# Changing a nanobody against a threonyl-tRNA synthetase editing domain protein

Our target is a threonyl-tRNA synthetase editing domain-containing protein from the Microgenomates group.

Target sequence: MKGLIWNCKTVAWKNGEKLYKKKNNCLLVYICCESGDKGKQIKQTVRRIIQLNNKRYNKNKVIIFPFAHLSNNIMPGHHAKEIMLNISEMLQRTSSVSVMDFNVSKEVKIHLLPENKDVSYFSY

Starting nanobody, numbered sequentially along the chain: QVQLQESGGGLVQAGGSLRLSCAASGRTSRIPVMGWFRQAPGKEREFVAAINLRDGTKKYVDSVKGRFTISRDNSKNTVYLEMNSLKPEDTAVYYCGASRIRNVDDYNTFIMLYWGQGTQVTVSS

Every structure and every effect we discuss comes from computation, and none has been measured in an experiment.

## 1. M112V

We begin in the nanobody's CDR3 loop with M112V, which is predicted to bind far more weakly than the starting design. M112 makes a backbone hydrogen bond to K81 on a target helix. Valine has the same backbone atoms, yet the variant finds no reliable position on the target. Perhaps a side chain that branches so near the backbone distorts the loop. The starting sequence remains our working design.

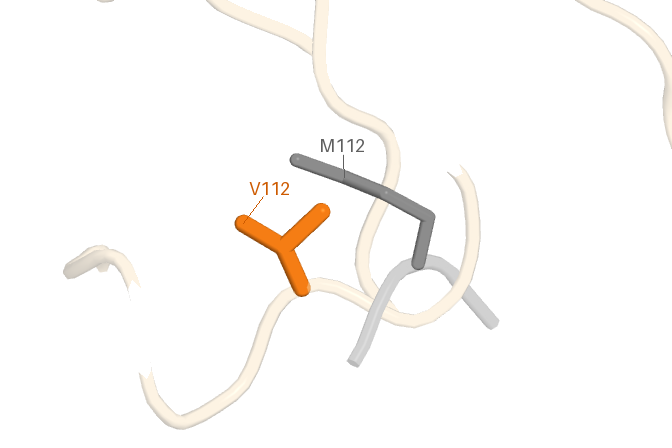
M112V, with the old side chain gray and the new one orange; target residues are blue in the close-ups, but none is near enough to appear here. Dashes in these pictures mark polar contacts in a single prediction; the text follows the consensus of the predictions, so the two can differ.

## 2. N108K

N108K, also in CDR3, brings a large predicted loss. The asparagine rests against the target's D101, so you might expect a positive charge to be welcome. With lysine, however, the complex cannot be modelled with confidence. One reading is that a short, neutral side chain fits here and a long, charged one does not. We keep N108.

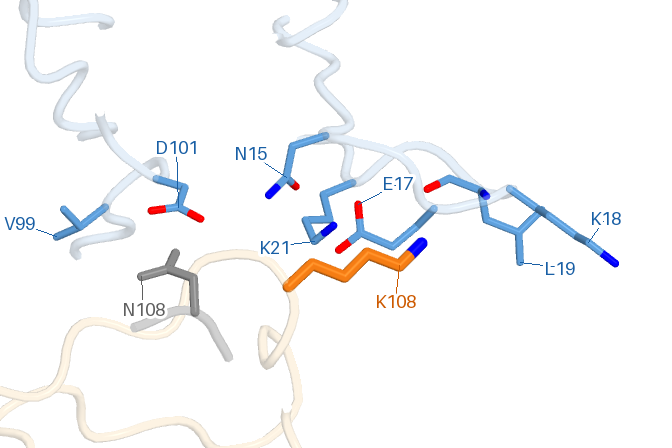
N108K laid onto the earlier design's pose, near target residues including K18, K21, V99 and D101.

## 3. R100H/T109A/F110M

Now take three CDR3 changes together, R100H/T109A/F110M. This variant is expected to be a much weaker binder. In the working design, R100 forms salt bridges with the target's E82 and E89 and hydrogen bonds to N86 and, through the backbone, Q92. The nanobody's F110 nestles among target P66, K81, M84, V99, D101 and F102, and both it and T109 make backbone hydrogen bonds to K81.

The variant has no convincing binding mode. Histidine lacks arginine's reach and dependable charge, and methionine lacks the aromatic ring, but we cannot assign the loss to any one change. We keep none of them.

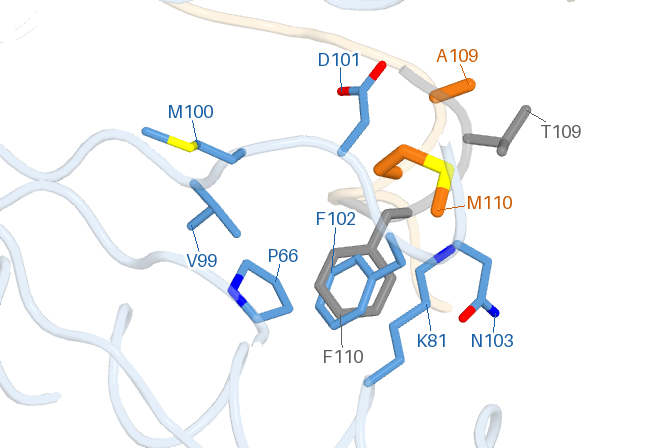
F110M and T109A, with target residues including P66, K81, V99, D101 and F102.

## 4. D106G

With D106G in CDR3, the nanobody is predicted to bind far more weakly. The aspartate lies against K21 on a target strand, an acid beside a base. Once that side chain is gone, the nanobody's placement becomes uncertain. Glycine may cost both a favorable charge and some of the loop's stiffness, and D106 stays.

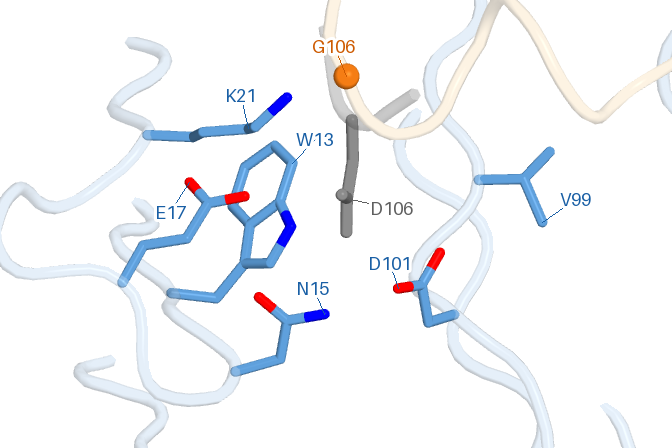
D106G, with target residues including W13, K21, V99 and D101.

## 5. R102Y/D105E/L113S

Next come three CDR3 changes, R102Y/D105E/L113S, and the result is a predicted gain. Y102 keeps the arginine's packing and backbone hydrogen bond with the target's Q92, though the side-chain bond to that residue's backbone goes. E105 preserves the salt bridge to target K23 and now lies against that lysine, giving up a hydrogen bond to S98. S113 only grazes target L85, where leucine packed.

Nearby, the nanobody's N103 gains packing and hydrogen bonds with Q92, while its I101 loses contact with L85. The new N103 contacts may help, but no single change can take the credit. We carry all three into the working design.

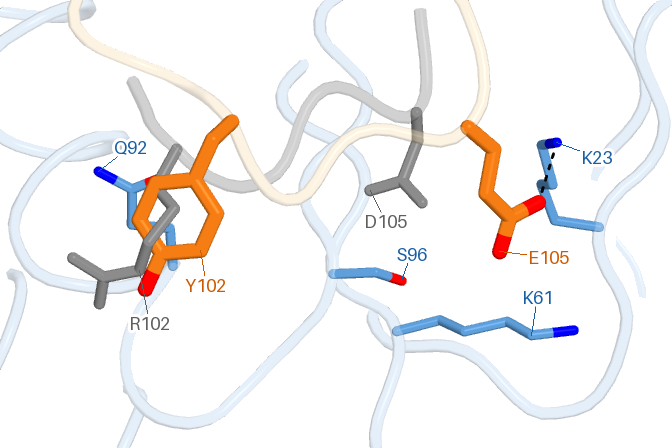
D105E and R102Y, with the old binder laid onto the new pose beside target K23, K61, Q92 and S96.

## 6. R100K/Y102S/F110L

On that background, R100K/Y102S/F110L gives a large predicted loss. These CDR3 positions hold the target's acidic pair E82 and E89, its Q92, and the largely nonpolar patch around P66, M84 and F102. After the changes, no trustworthy complex emerges.

Lysine keeps the charge at 100 and leucine keeps 110 hydrophobic, so arginine's forked head or phenylalanine's flat ring may matter. Serine also removes a ring at 102, however, and we cannot separate the effects. The working design stands.

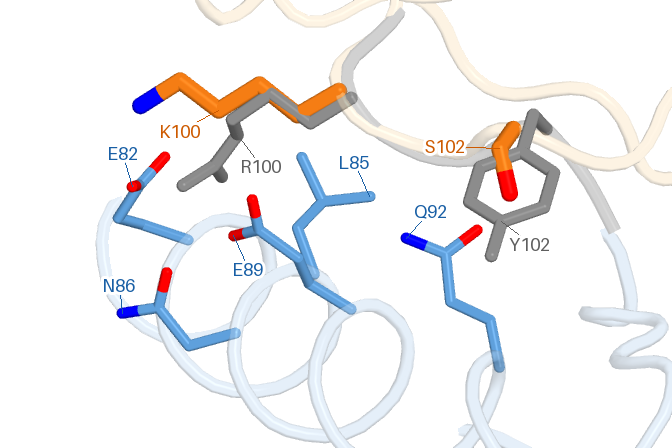
R100K and Y102S laid onto the earlier design's pose, facing target E82, L85, N86, E89 and Q92.

## 7. N108R

We return to position 108 with N108R, which is expected to be a far weaker binder. In the working design, N108 sits against the target's D101 and hydrogen bonds to it and to the backbone of V99. Arginine, like lysine before it, leaves the binding mode unresolved. Together they suggest that the fit of a small amide counts for more here than a charge opposite to D101. We stay with asparagine.

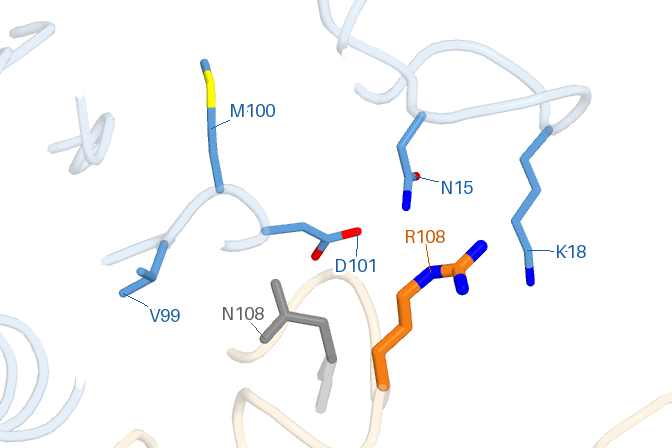
N108R among target N15, K18, V99, M100 and D101.

## 8. I111Y

What about I111Y, further along CDR3? It is predicted to bind much more weakly. Isoleucine touches the target's V99, and tyrosine keeps that contact while adding a hydrogen bond to the V99 backbone. But the nanobody shifts: its D106 gains a salt bridge to target K21, and its N103 loses its packing and hydrogen bonds with Q92. The larger ring probably fits only by displacing the loop, so we retain I111.

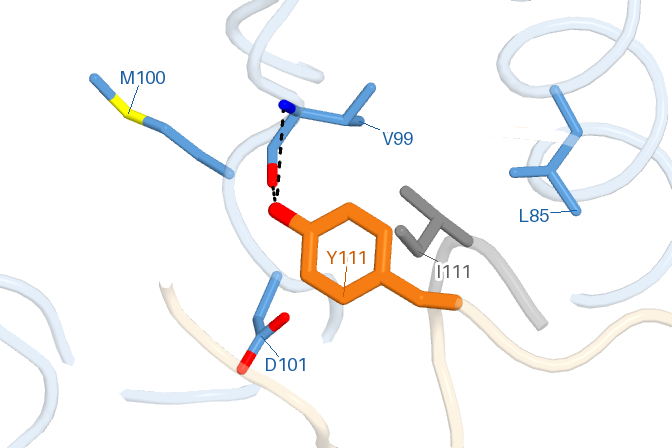
I111Y beside target L85, V99, M100 and D101.

## 9. T109E

T109E leaves predicted binding about the same. Threonine and glutamate alike only brush the target's K81 from this CDR3 position. Elsewhere, the nanobody's I101 and E105 gain contacts with target Q92 and S96 respectively, while F110 loses its packing against K81, M84 and V99. Framework residue E44 also comes close to the target's D101, another negative charge. These effects may roughly cancel, and we do not adopt the change.

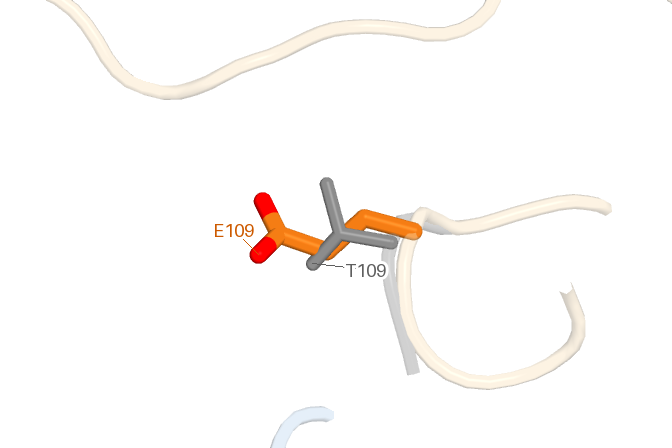
T109E, with no target residue near enough to be drawn.

## 10. D106N

For D106N we see a predicted loss. In the current working design, D106 forms a salt bridge with the target's K23. Asparagine has almost the same shape but no charge, and it makes only glancing contact with target K21, K23 and S98. That points to the negative charge as the useful feature, and we keep it.

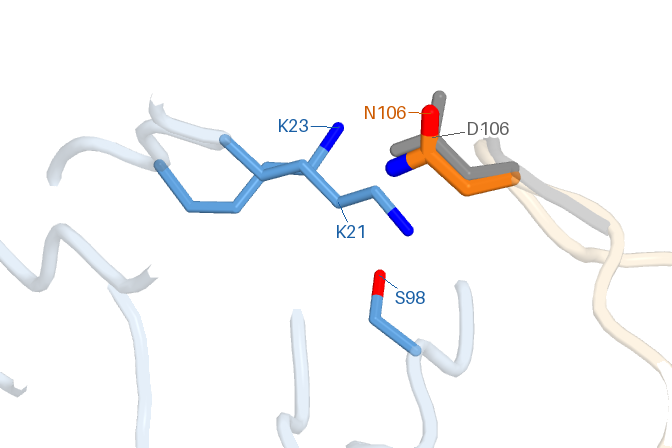
D106N next to target K21, K23 and S98.

## 11. E105Q

One residue earlier, E105Q is predicted to bind about as tightly as the working design. The salt bridge to the target's K23 disappears, but glutamine still lies against K23 and also reaches K61, S96, V97 and S98. It hydrogen bonds to S98 and the S96 backbone, and its own backbone pairs with that of V97. These contacts plausibly make up for the missing charge. We continue with E105.

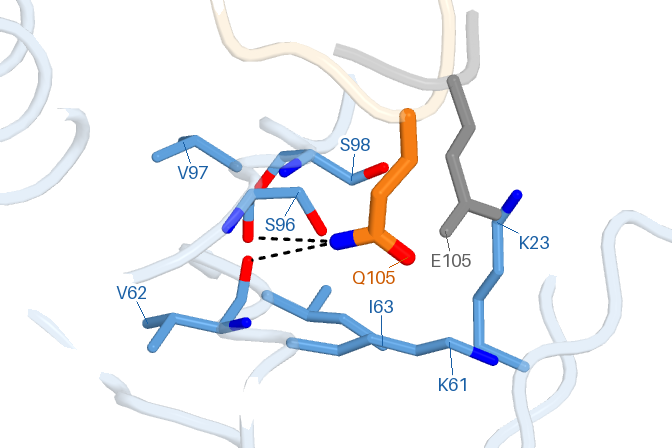
E105Q, with target residues including K23, K61, S96, V97 and S98.

## 12. D106Y

D106Y is expected to be a weaker binder. The nanobody trades its salt bridge with target K23 for a ring resting against W13 and K21, and that packing apparently does not repay the loss. Glycine, asparagine and tyrosine differ greatly in size, but all remove the charge and all weaken predicted binding. Aspartate stays.

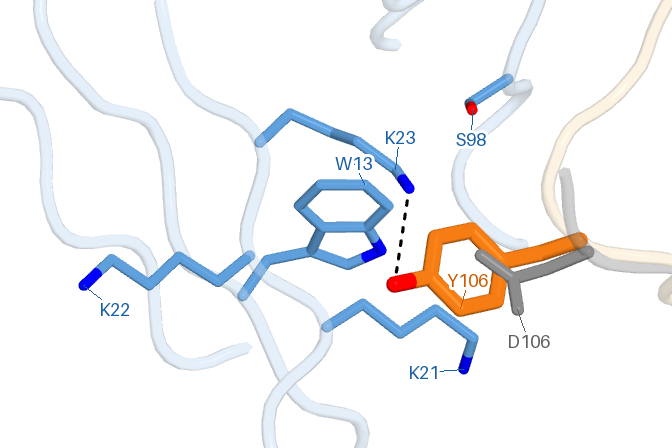
D106Y beside target W13, K21, K22, K23 and S98.

## 13. N103Y

A large predicted loss follows from N103Y in the nanobody's CDR3. The asparagine is closely knit into the target: it lies against Q92 and S96, hydrogen bonds to the backbones of Q92 and S95, and pairs backbone to backbone with V97. The tyrosine variant cannot be placed reliably. Its ring is probably too bulky, and unable to reproduce the amide's short-range bonds. We leave N103 alone.

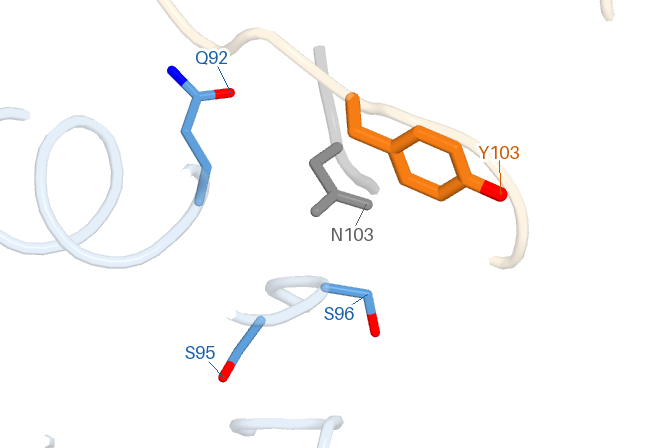
N103Y laid onto the earlier design's pose, near target Q92, S95 and S96.

## 14. I101L

With I101L in CDR3, the nanobody is predicted to bind more tightly. Both side chains rest on S88 and E89 of the target helix, so the contacts do not explain the difference. Leucine is the same size but branches further from the backbone, which might let it sit more comfortably. L101 joins the working design.

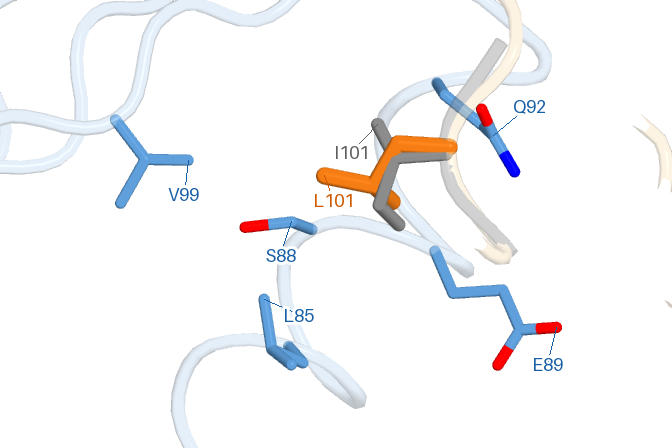
I101L among target L85, S88, E89, Q92 and V99.

## 15. L101Y

At the same position, L101Y is expected to be a much weaker binder. Where leucine lies against the target's S88 and E89, tyrosine yields no dependable arrangement of the two proteins. Taking the three residues together, this spot seems to suit a medium aliphatic side chain and to lack room for a large ring. We keep leucine.

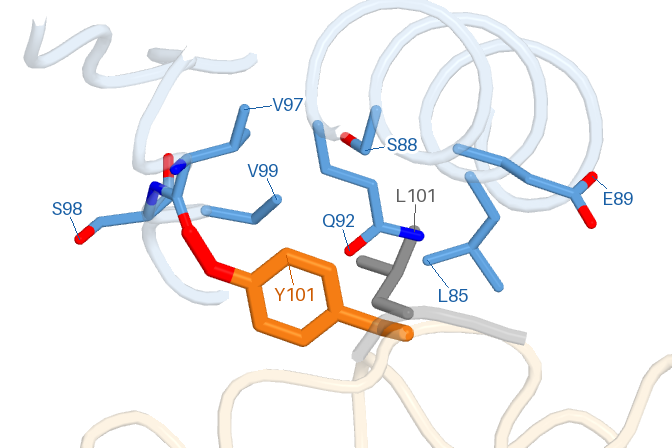
L101Y, with target residues including L85, S88, E89, Q92 and V99.

## 16. Y107T

Y107T, in the middle of CDR3, gives a predicted gain. The tyrosine has no consistent contact with the target, and threonine merely skims target K21. The larger differences involve its neighbors. The nanobody's N103 lets go of target Q92 and hydrogen bonds to S98 and the V97 backbone, while D106 settles against S98. A smaller residue at 107 may allow the loop to lie better along this strand. We carry T107 forward.

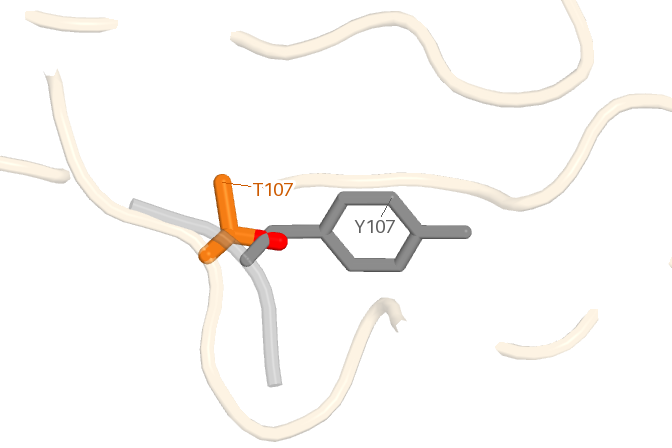
Y107T, with no target residue close enough to be shown.

## What this target wants from a binder

The best design overall carries I101L/R102Y/D105E/Y107T/L113S. It is predicted to bind far more tightly than the starting nanobody, and its interface is modelled with confidence.

Final sequence: QVQLQESGGGLVQAGGSLRLSCAASGRTSRIPVMGWFRQAPGKEREFVAAINLRDGTKKYVDSVKGRFTISRDNSKNTVYLEMNSLKPEDTAVYYCGASRLYNVEDTNTFIMSYWGQGTQVTVSS

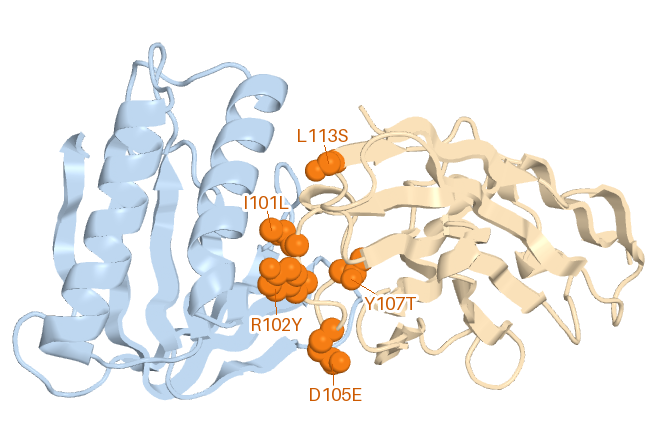
The whole final complex, with the target pale blue, the nanobody pale orange and the side chains that differ from the start as orange spheres.

The predictions favor an interface carried by CDR3, with charges matched to two parts of the target. Against the acidic helix, they favor arginine at 100, pairing with target E82 and E89. R30 of CDR1, which is never varied, also pairs with E89. Against the target's K21 and K23, they favor aspartate at 106, whereas 105 accepts glutamate or glutamine.

For packing, they favor leucine at 101, isoleucine at 111 and phenylalanine at 110, although F110 and R100 are only ever changed together. They also favor small amides at nanobody positions 103 and 108, where asparagines bond to the backbone of target V97 and V99. Y102 lies against target Q92, and methionine at 112 and threonine at 107 are preferred, possibly for the shape they give the loop.

The predictions argue against tyrosine at 101, 103 or 111, long positive side chains at 108, valine at 112, and removing the charge at 106. A new hydrogen bond or packing contact is not enough for a predicted gain, so judge each change by what happens to the whole loop.